# Substitutions at a nanobody interface with a UPF0033 domain-containing protein

The target is a UPF0033 domain-containing protein, and the sequence shown may be one domain of it. The site lies mainly on its strands and adjoining loops, where acidic and hydrophobic side chains sit close together.

Target sequence: MVDSSSPLNGVRGKAEQAHRIVDCIGLYCPVPVLNTRQEMDKLAVGEILEVLADDPAAEEDLKAWAKRSGQRILETETTGEGMRFLIKKQK

Starting nanobody (VHH): QVQLQESGGGLVQPGSSLRLSCAASGFNLSSALLAWVRQAPGKGPEWVSSIYTRYDNTWYATSVKGRFSISRDNPSKTLYLQMNSLRPEDSAVYYCARLRTVGNPDDVAYRGQGTQVTVSS

The predicted pose of the binder on its target:
Amino acid sequence: MVDSSSPLNGVRGKAEQAHRIVDCIGLYCPVPVLNTRQEMDKLAVGEILEVLADDPAAEEDLKAWAKRSGQRILETETTGEGMRFLIKKQK
Amino acid sequence: QVQLQESGGGLVQPGSSLRLSCAASGFNLSSALLAWVRQAPGKGPEWVSSIYTRYDNTWYATSVKGRFSISRDNPSKTLYLQMNSLRPEDSAVYYCARLRTVGNPDDVAYRGQGTQVTVSS
């Protein structure tokens, strides 16, 4: 008899999906942060922005901006073109 | 190095279907915001549809929603636009593009040469 602890009780949904995307490939400081802020301003609290960037400064700049603005970086990933950031609007 | 080349346009009657293709070369995208943008004579560019290749999130302009479908095939690096129930107002040059955001056809990272679609009785 299969009880409530079966493998199926934890249905995995889709990976957390961004509500908005901003593609900053080829853009340099300070533009990736400016574009990130602009697109974040269009989100409701709890919604998620995905940012693509290849400026070497982008990771440090976005981390600093997220800390100052109170937003939460959920994921940071190196990609074939640069980096990907998943940022949740906290406030 | 990035190249986008559209194909599949033509002259068709209203109510017909067409499938556009866009061959991408010079890049290997695991995460890209790709789009179809169209431009009719004497008008500015109009965003049609976007796809984010990482998760296949899709977006459509209200003028095409329910009639058009965007898709892609990663192994062949090809983006598609399936256009059903075509109308004369869909007549335009169709471009595939890499856009900065969903819905802004003026903020383009890369764009192809375009393929003409003409819907006329």

All structures and effects described here are computational predictions, without experimental confirmation. Numbering is sequential along each chain and follows no antibody scheme.

The binder starts with all three binding loops (CDRs) engaged. CDR1 rests on target I21, CDR2 covers strand residues including target E50 and L52, and CDR3 pairs with the backbone of target D23. Each candidate is made from and compared with the current lead, initially the starting nanobody.

## CDR1 and the CDR3 backbone pairing

The first candidate carries S31R in CDR1, where serine only grazes target L52 and E81. Predicted recognition of the target is far poorer than in the current lead. No reliable binding arrangement emerges, possibly because arginine is too long for the space beside the target's strands.

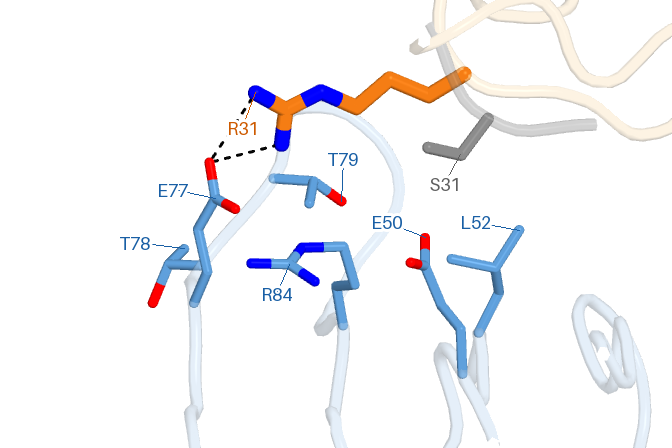
S31R near target L52, E77 and R84, with the old side chain gray, the new one orange and target residues blue. These views use one predicted model apiece and draw its polar contacts as dashes; the text follows the consensus of the predictions, so the two can differ.

R98Y, R100V and T101K alter CDR3 together. R98 forms salt bridges with target D23 and E81, R100 hydrogen-bonds to the target backbone at D23 and I25 and lies against target L27, and T101 contacts target V22 and E39. This candidate is predicted to bind far worse and is dropped. Its placement is uncertain. Losing the salt bridges is a plausible cause, but the substitutions cannot be separated.

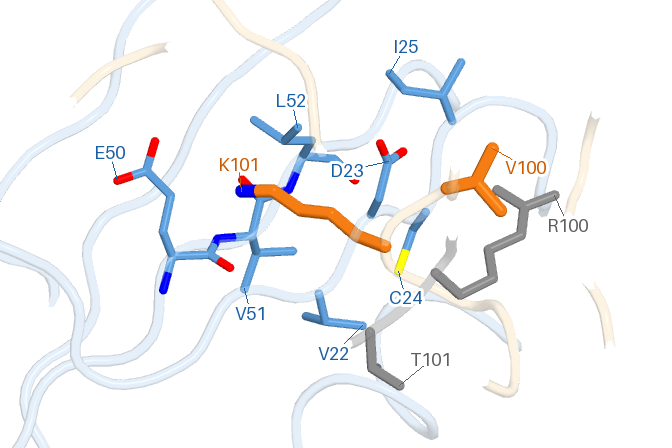
R100V and T101K laid onto the earlier pose, near target V22, D23 and I25.

R100I changes only the arginine that meets target D23, I25 and L27. Modelled binding improves, and this candidate becomes the current lead. I100 keeps the backbone pairing with target D23 and rests against target L27 and N35. Elsewhere, binder N57 gains contact with target L8, binder R98 adds packing against target D23, and binder T101 leaves target V22. A compact, uncharged side chain may suit the surface around target L27 better than arginine does.

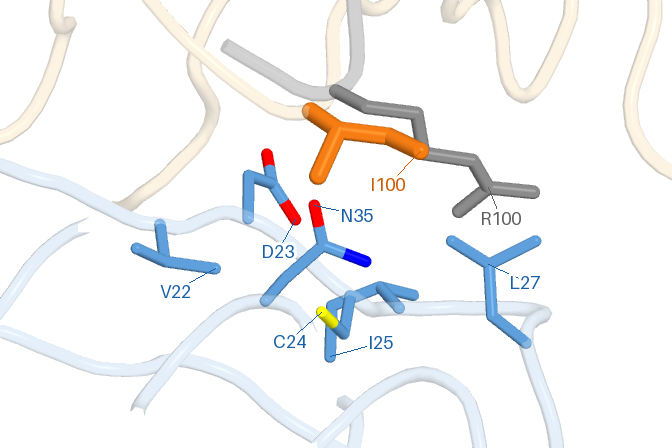
R100I beside target D23, I25, L27 and N35.

N28L replaces a CDR1 asparagine that lies against target E81 and makes a backbone hydrogen bond with it. Predicted recognition is about equal to that of the current lead, which is retained. Leucine contacts target G80 and E81, and binder Y52 picks up target L8. The added packing may simply offset the missing hydrogen bond.

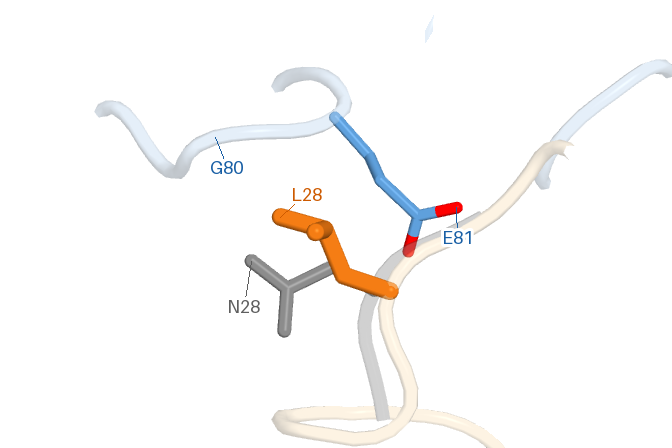
N28L beside target G80 and E81.

## The strand surface and its margins

Y52L in CDR2 accompanies I100V in CDR3. Binder Y52 covers target I21, E50 and L52 and hydrogen-bonds to that glutamate, while I100 meets target D23, L27 and N35. The candidate is expected to bind far worse, and no dependable complex is obtained. Leucine lacks both the ring and the hydroxyl of tyrosine, a likely cost, although the shorter valine may contribute.

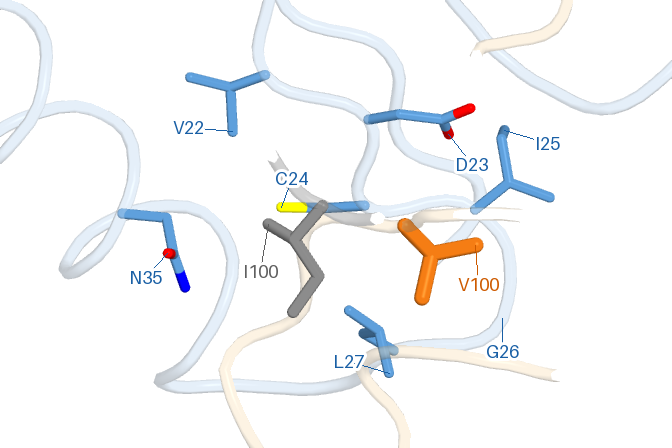
I100V laid onto the earlier pose, near target D23, L27 and N35.

A32G in CDR1 and Y110D in CDR3 affect marginal contacts: A32 brushes target D23 and L52, and Y110 brushes target I25 and G26. With this pair, computed binding worsens sharply, leaving no settled orientation. Such light contacts do not explain the loss. Glycine may loosen the loop, or aspartate may be repelled by the acidic site.

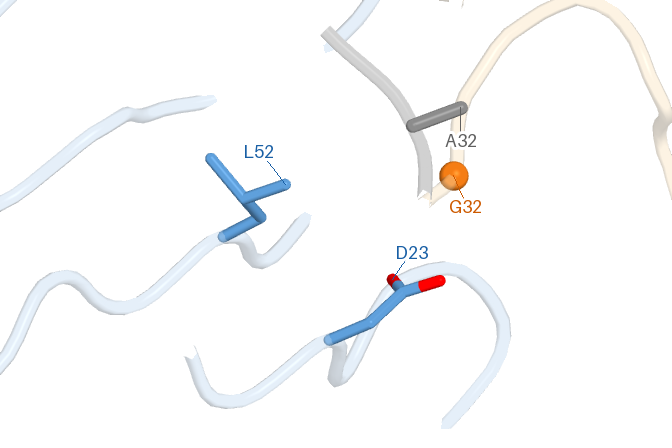
A32G beside target D23 and L52.

The next candidate combines N28L, N57R and I100H. In the current lead, N28 contacts target E81, N57 in CDR2 contacts target L8, and I100 meets target D23, L27 and N35. Predicted recognition is about unchanged, so the substitutions are not adopted. The binder shifts, its W47 leaving target V2 and its W59 moving from target L8 to I21. R57 hydrogen-bonds to the backbone of target A18, while L28 only skims target G80 and E81. H100 adds a bond to the backbone of target D23 but loses target N35. These gains and losses may cancel.

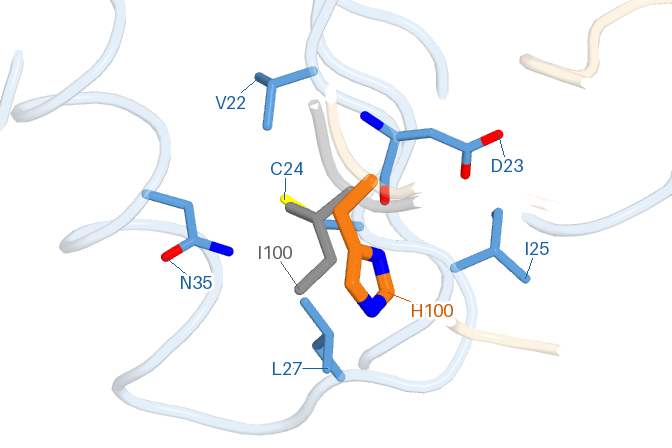
I100H beside target D23, L27 and N35.

F27P and L33W in CDR1 come with T101S in CDR3. Binder F27 lightly touches target E81, L33 lies on target I21 and D23 with a backbone hydrogen bond to the latter, and T101 contacts target E39. This candidate is predicted to bind far worse and cannot be placed reliably. Tryptophan may crowd the strand, or proline may distort CDR1, but no substitution is tested alone.

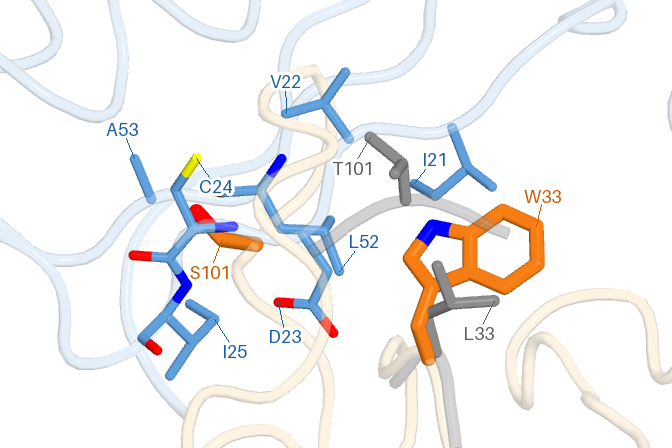
L33W and T101S laid onto the earlier pose, near target I21, D23 and L52.

L33H and Y52H replace binder residues that share target I21 and also reach target D23 and E50, respectively. Modelled binding deteriorates greatly, and the complex is poorly defined. The more polar histidines probably cover the hydrophobic patch at target I21 and L52 less well, though either could be responsible.

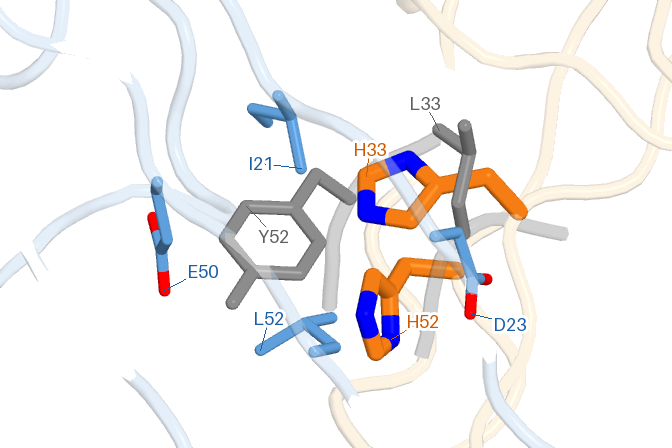
Y52H and L33H beside target I21, D23, E50 and L52.

N28L and N57R are next paired with I100 intact, replacing the asparagines that contact target E81 and L8. Predicted recognition is improved, and this candidate becomes the current lead. L28 rests on target G80 and E81, and R57 hydrogen-bonds to the backbone of target A18, while binder W47 and W59 release target V2 and L8. Since N28L alone is neutral, N57R appears to make the difference in this background, perhaps through its longer reach. Comparison with the earlier triple substitution suggests that I100H cancels this gain.

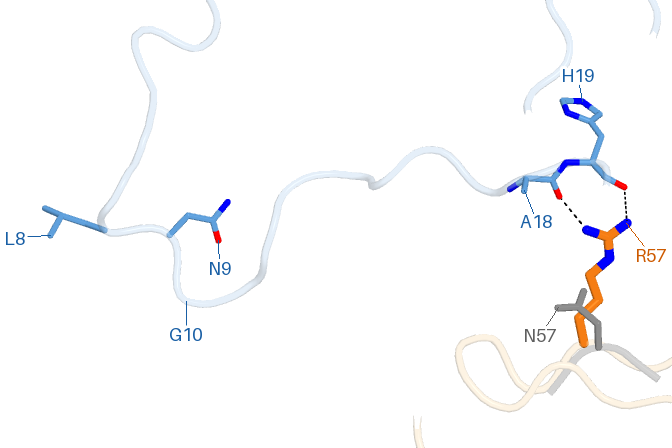
N57R beside target L8, A18 and H19.

## CDR3 and the neighbouring loops

V102I enlarges a CDR3 residue that has no persistent target contact. The candidate is predicted to bind far worse and is set aside. I102 does reach target I21, so the contacts leave the loss unexplained. An added hydrophobic contact need not improve a design.

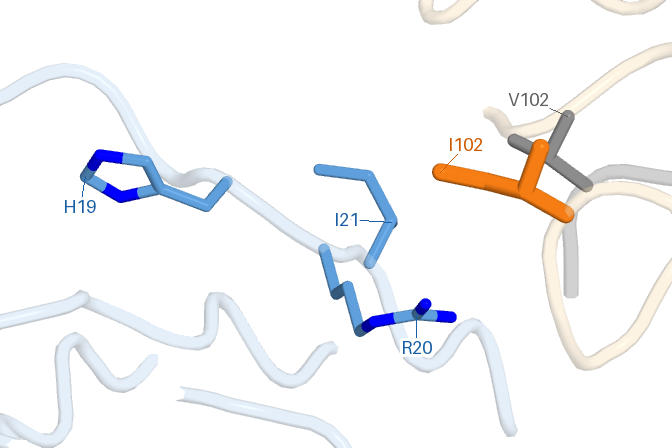
V102I beside target H19, R20 and I21.

R98Y alone removes the CDR3 arginine that lies against target D23 and I25 and forms salt bridges with target D23 and E81. Computed binding falls steeply, with no trustworthy arrangement of the partners. Tyrosine cannot balance the charge of these carboxylates, which suggests that the salt bridges anchor the interface.

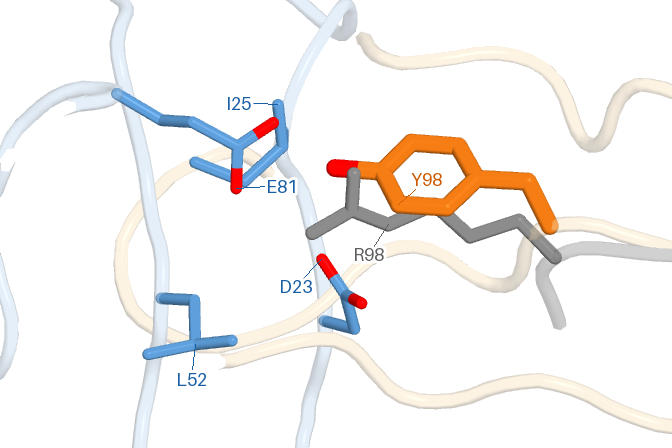
R98Y laid onto the earlier pose, near target D23, I25 and E81.

F27R, Y52E and R57S span CDR1 and CDR2. Binder F27 grazes target E81, Y52 covers target I21, E50 and L52, and R57 bonds to the backbone of target A18. Predicted recognition is far poorer than in the current lead, and the binding mode is unresolved. Glutamate at binder position 52 would remove aromatic packing and face the like charge of target E50, although the other substitutions may also matter.

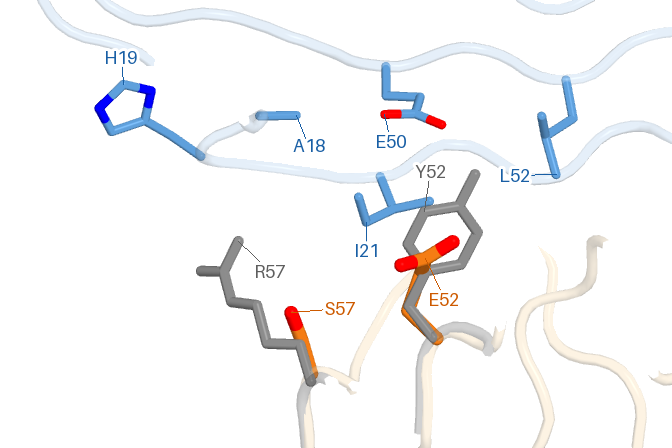
Y52E and R57S laid onto the earlier pose, near target A18, I21 and E50.

S30G, R57E and I100R touch all three loops. S30 has no lasting target contact, R57 bonds to target A18, and I100 meets target D23, L27 and N35. This candidate is expected to bind far worse. R100 recovers its original contacts and T101 regains target V22, but E57 merely brushes target Q17. The binder shifts, separating its L33 from target D23 and breaking the hydrogen bond between its Y55 and target E50. Undoing two favorable substitutions probably contributes.

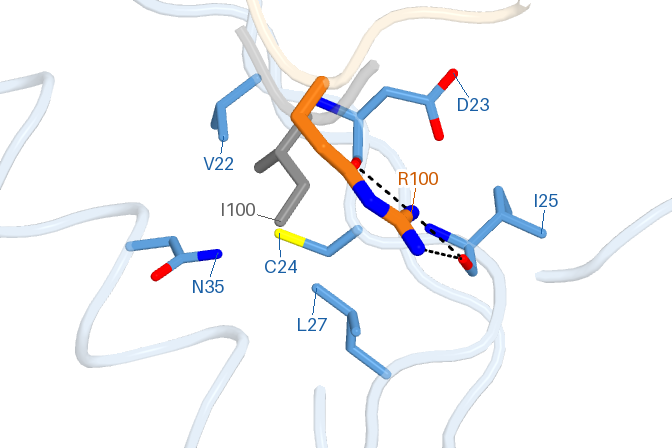
I100R beside target D23, I25 and L27.

I100H and V102I change the CDR3 isoleucine lying on target L27 and N35 and the nearby valine, which has no regular partner. Modelled binding worsens greatly, and the current lead stands. H100 adds a bond to the backbone of target D23 but loses target N35, while I102 scarcely reaches target I21. The result is consistent with the earlier cost of each substitution.

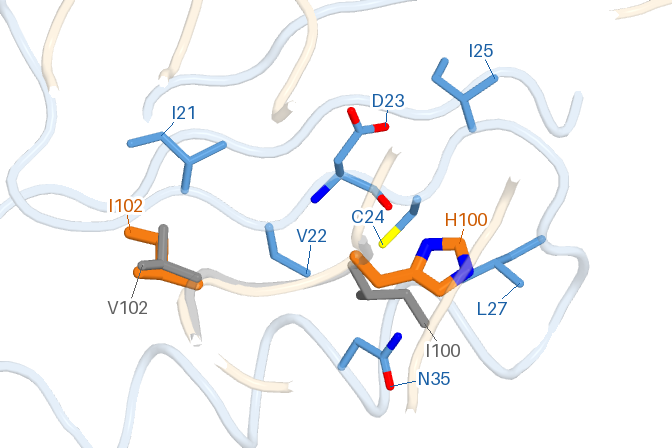
I100H and V102I beside target I21, D23, L27 and N35.

L28T, I100P and Y110F are combined next. L28 rests on target G80 and E81, I100 pairs with the backbone of target D23, and Y110 skims target I25 and G26. Predicted recognition is far poorer, and no credible placement is found. Proline has no backbone amide hydrogen and may disrupt the pairing with target D23, though its effect is not isolated.

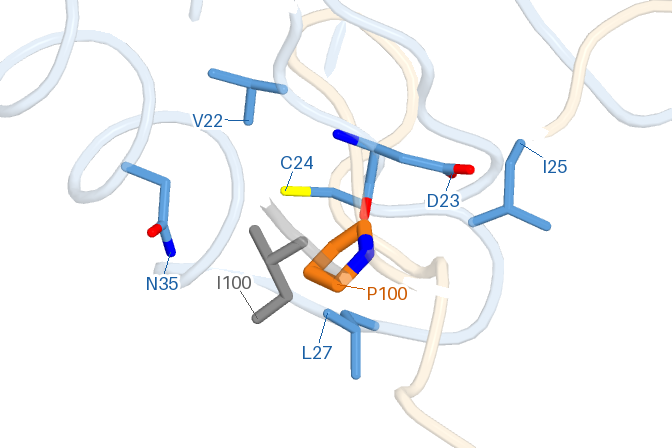
I100P laid onto the earlier pose, near target D23, L27 and N35.

Y52K and Y55R replace two CDR2 tyrosines. Y52 covers target I21, E50 and L52, while Y55 contacts target Q17 and hydrogen-bonds to target E50 and R84. The candidate is predicted to bind far worse, without a well-defined complex. Positive charge near target E50 apparently cannot replace the rings and their hydrogen bonds, and target R84 may repel it.

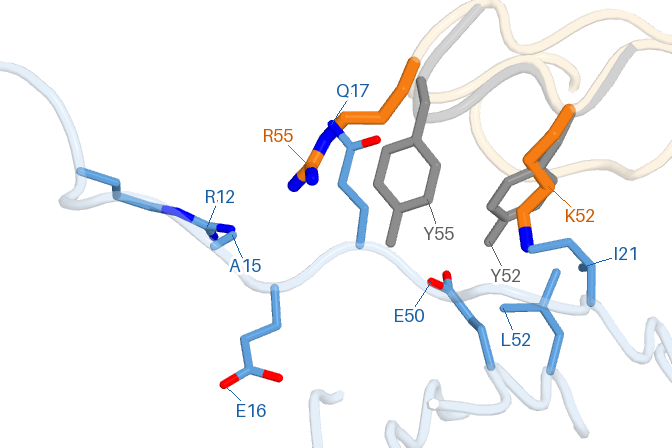
Y55R and Y52K laid onto the earlier pose, near target Q17, I21 and E50.

L29F in CDR1 is joined to I100H and V102I. Neither L29 nor V102 contacts the target consistently, while I100 meets target D23, L27 and N35. Computed binding improves, making this candidate the current lead. H100 keeps the backbone pairing, adds a bond to the backbone of target D23 and lies on target L27, and I102 now rests against target R20. Binder S31 and R98 lose packing against target L52 and D23, respectively.

The same CDR3 pair fares far worse without L29F, so that substitution makes the difference here. F29 itself has no stable target contact, and the contacts do not explain its effect. It may reshape the loops from within the nanobody.

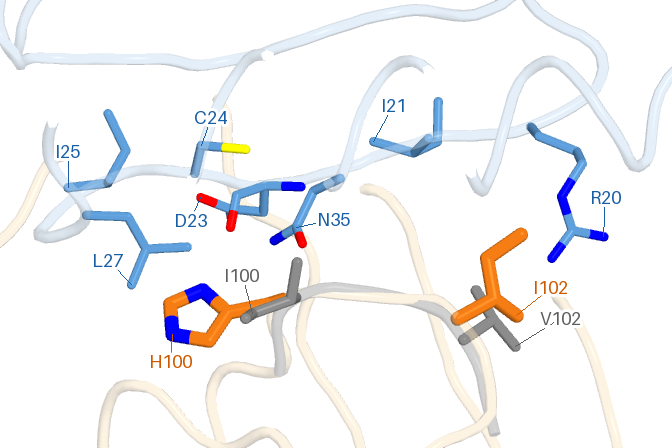
I100H and V102I beside target R20, I21, D23 and L27.

## The interface as a whole

The best design carries N28L, L29F, N57R, R100H and V102I relative to the starting nanobody. It is predicted to bind far better than the start, and its interface is modelled with confidence.

Final sequence: QVQLQESGGGLVQPGSSLRLSCAASGFLFSSALLAWVRQAPGKGPEWVSSIYTRYDRTWYATSVKGRFSISRDNPSKTLYLQMNSLRPEDSAVYYCARLHTIGNPDDVAYRGQGTQVTVSS

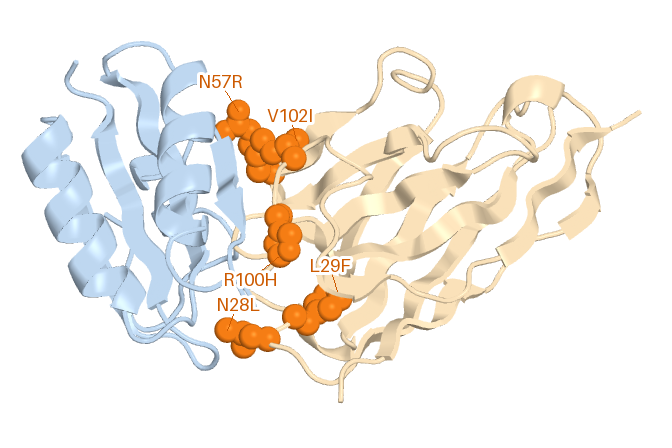
The whole final complex, with the target pale blue, the binder pale orange and side chains that differ from the start as orange spheres.

The predictions favor a binder that matches the site's acidic residues while covering its hydrophobic strand surface. Arginine at binder position 98, bridging target D23 and E81, has the most direct support. Leucine at 33 and tyrosine at 52 cover target I21, and the tyrosines at 52 and 55 hydrogen-bond to target E50, although these positions are varied only in combinations. Binder position 100 is best served by an uncharged residue that pairs with the backbone of target D23 and contacts target L27: isoleucine, or histidine alongside F29 and I102.

At the margins, the predictions favor arginine at binder position 57, reaching the backbone of target A18, and accept leucine at 28. Binder T101 remains against target E39, and binder R54 keeps a salt bridge with target E77 whose importance is untested.

The predictions disfavor arginine at binder position 31, tyrosine at 98, and isoleucine at 102 without F29. They also disfavor combinations that replace L33 or Y52, put proline at 100, or bring acidic side chains to this already acidic site.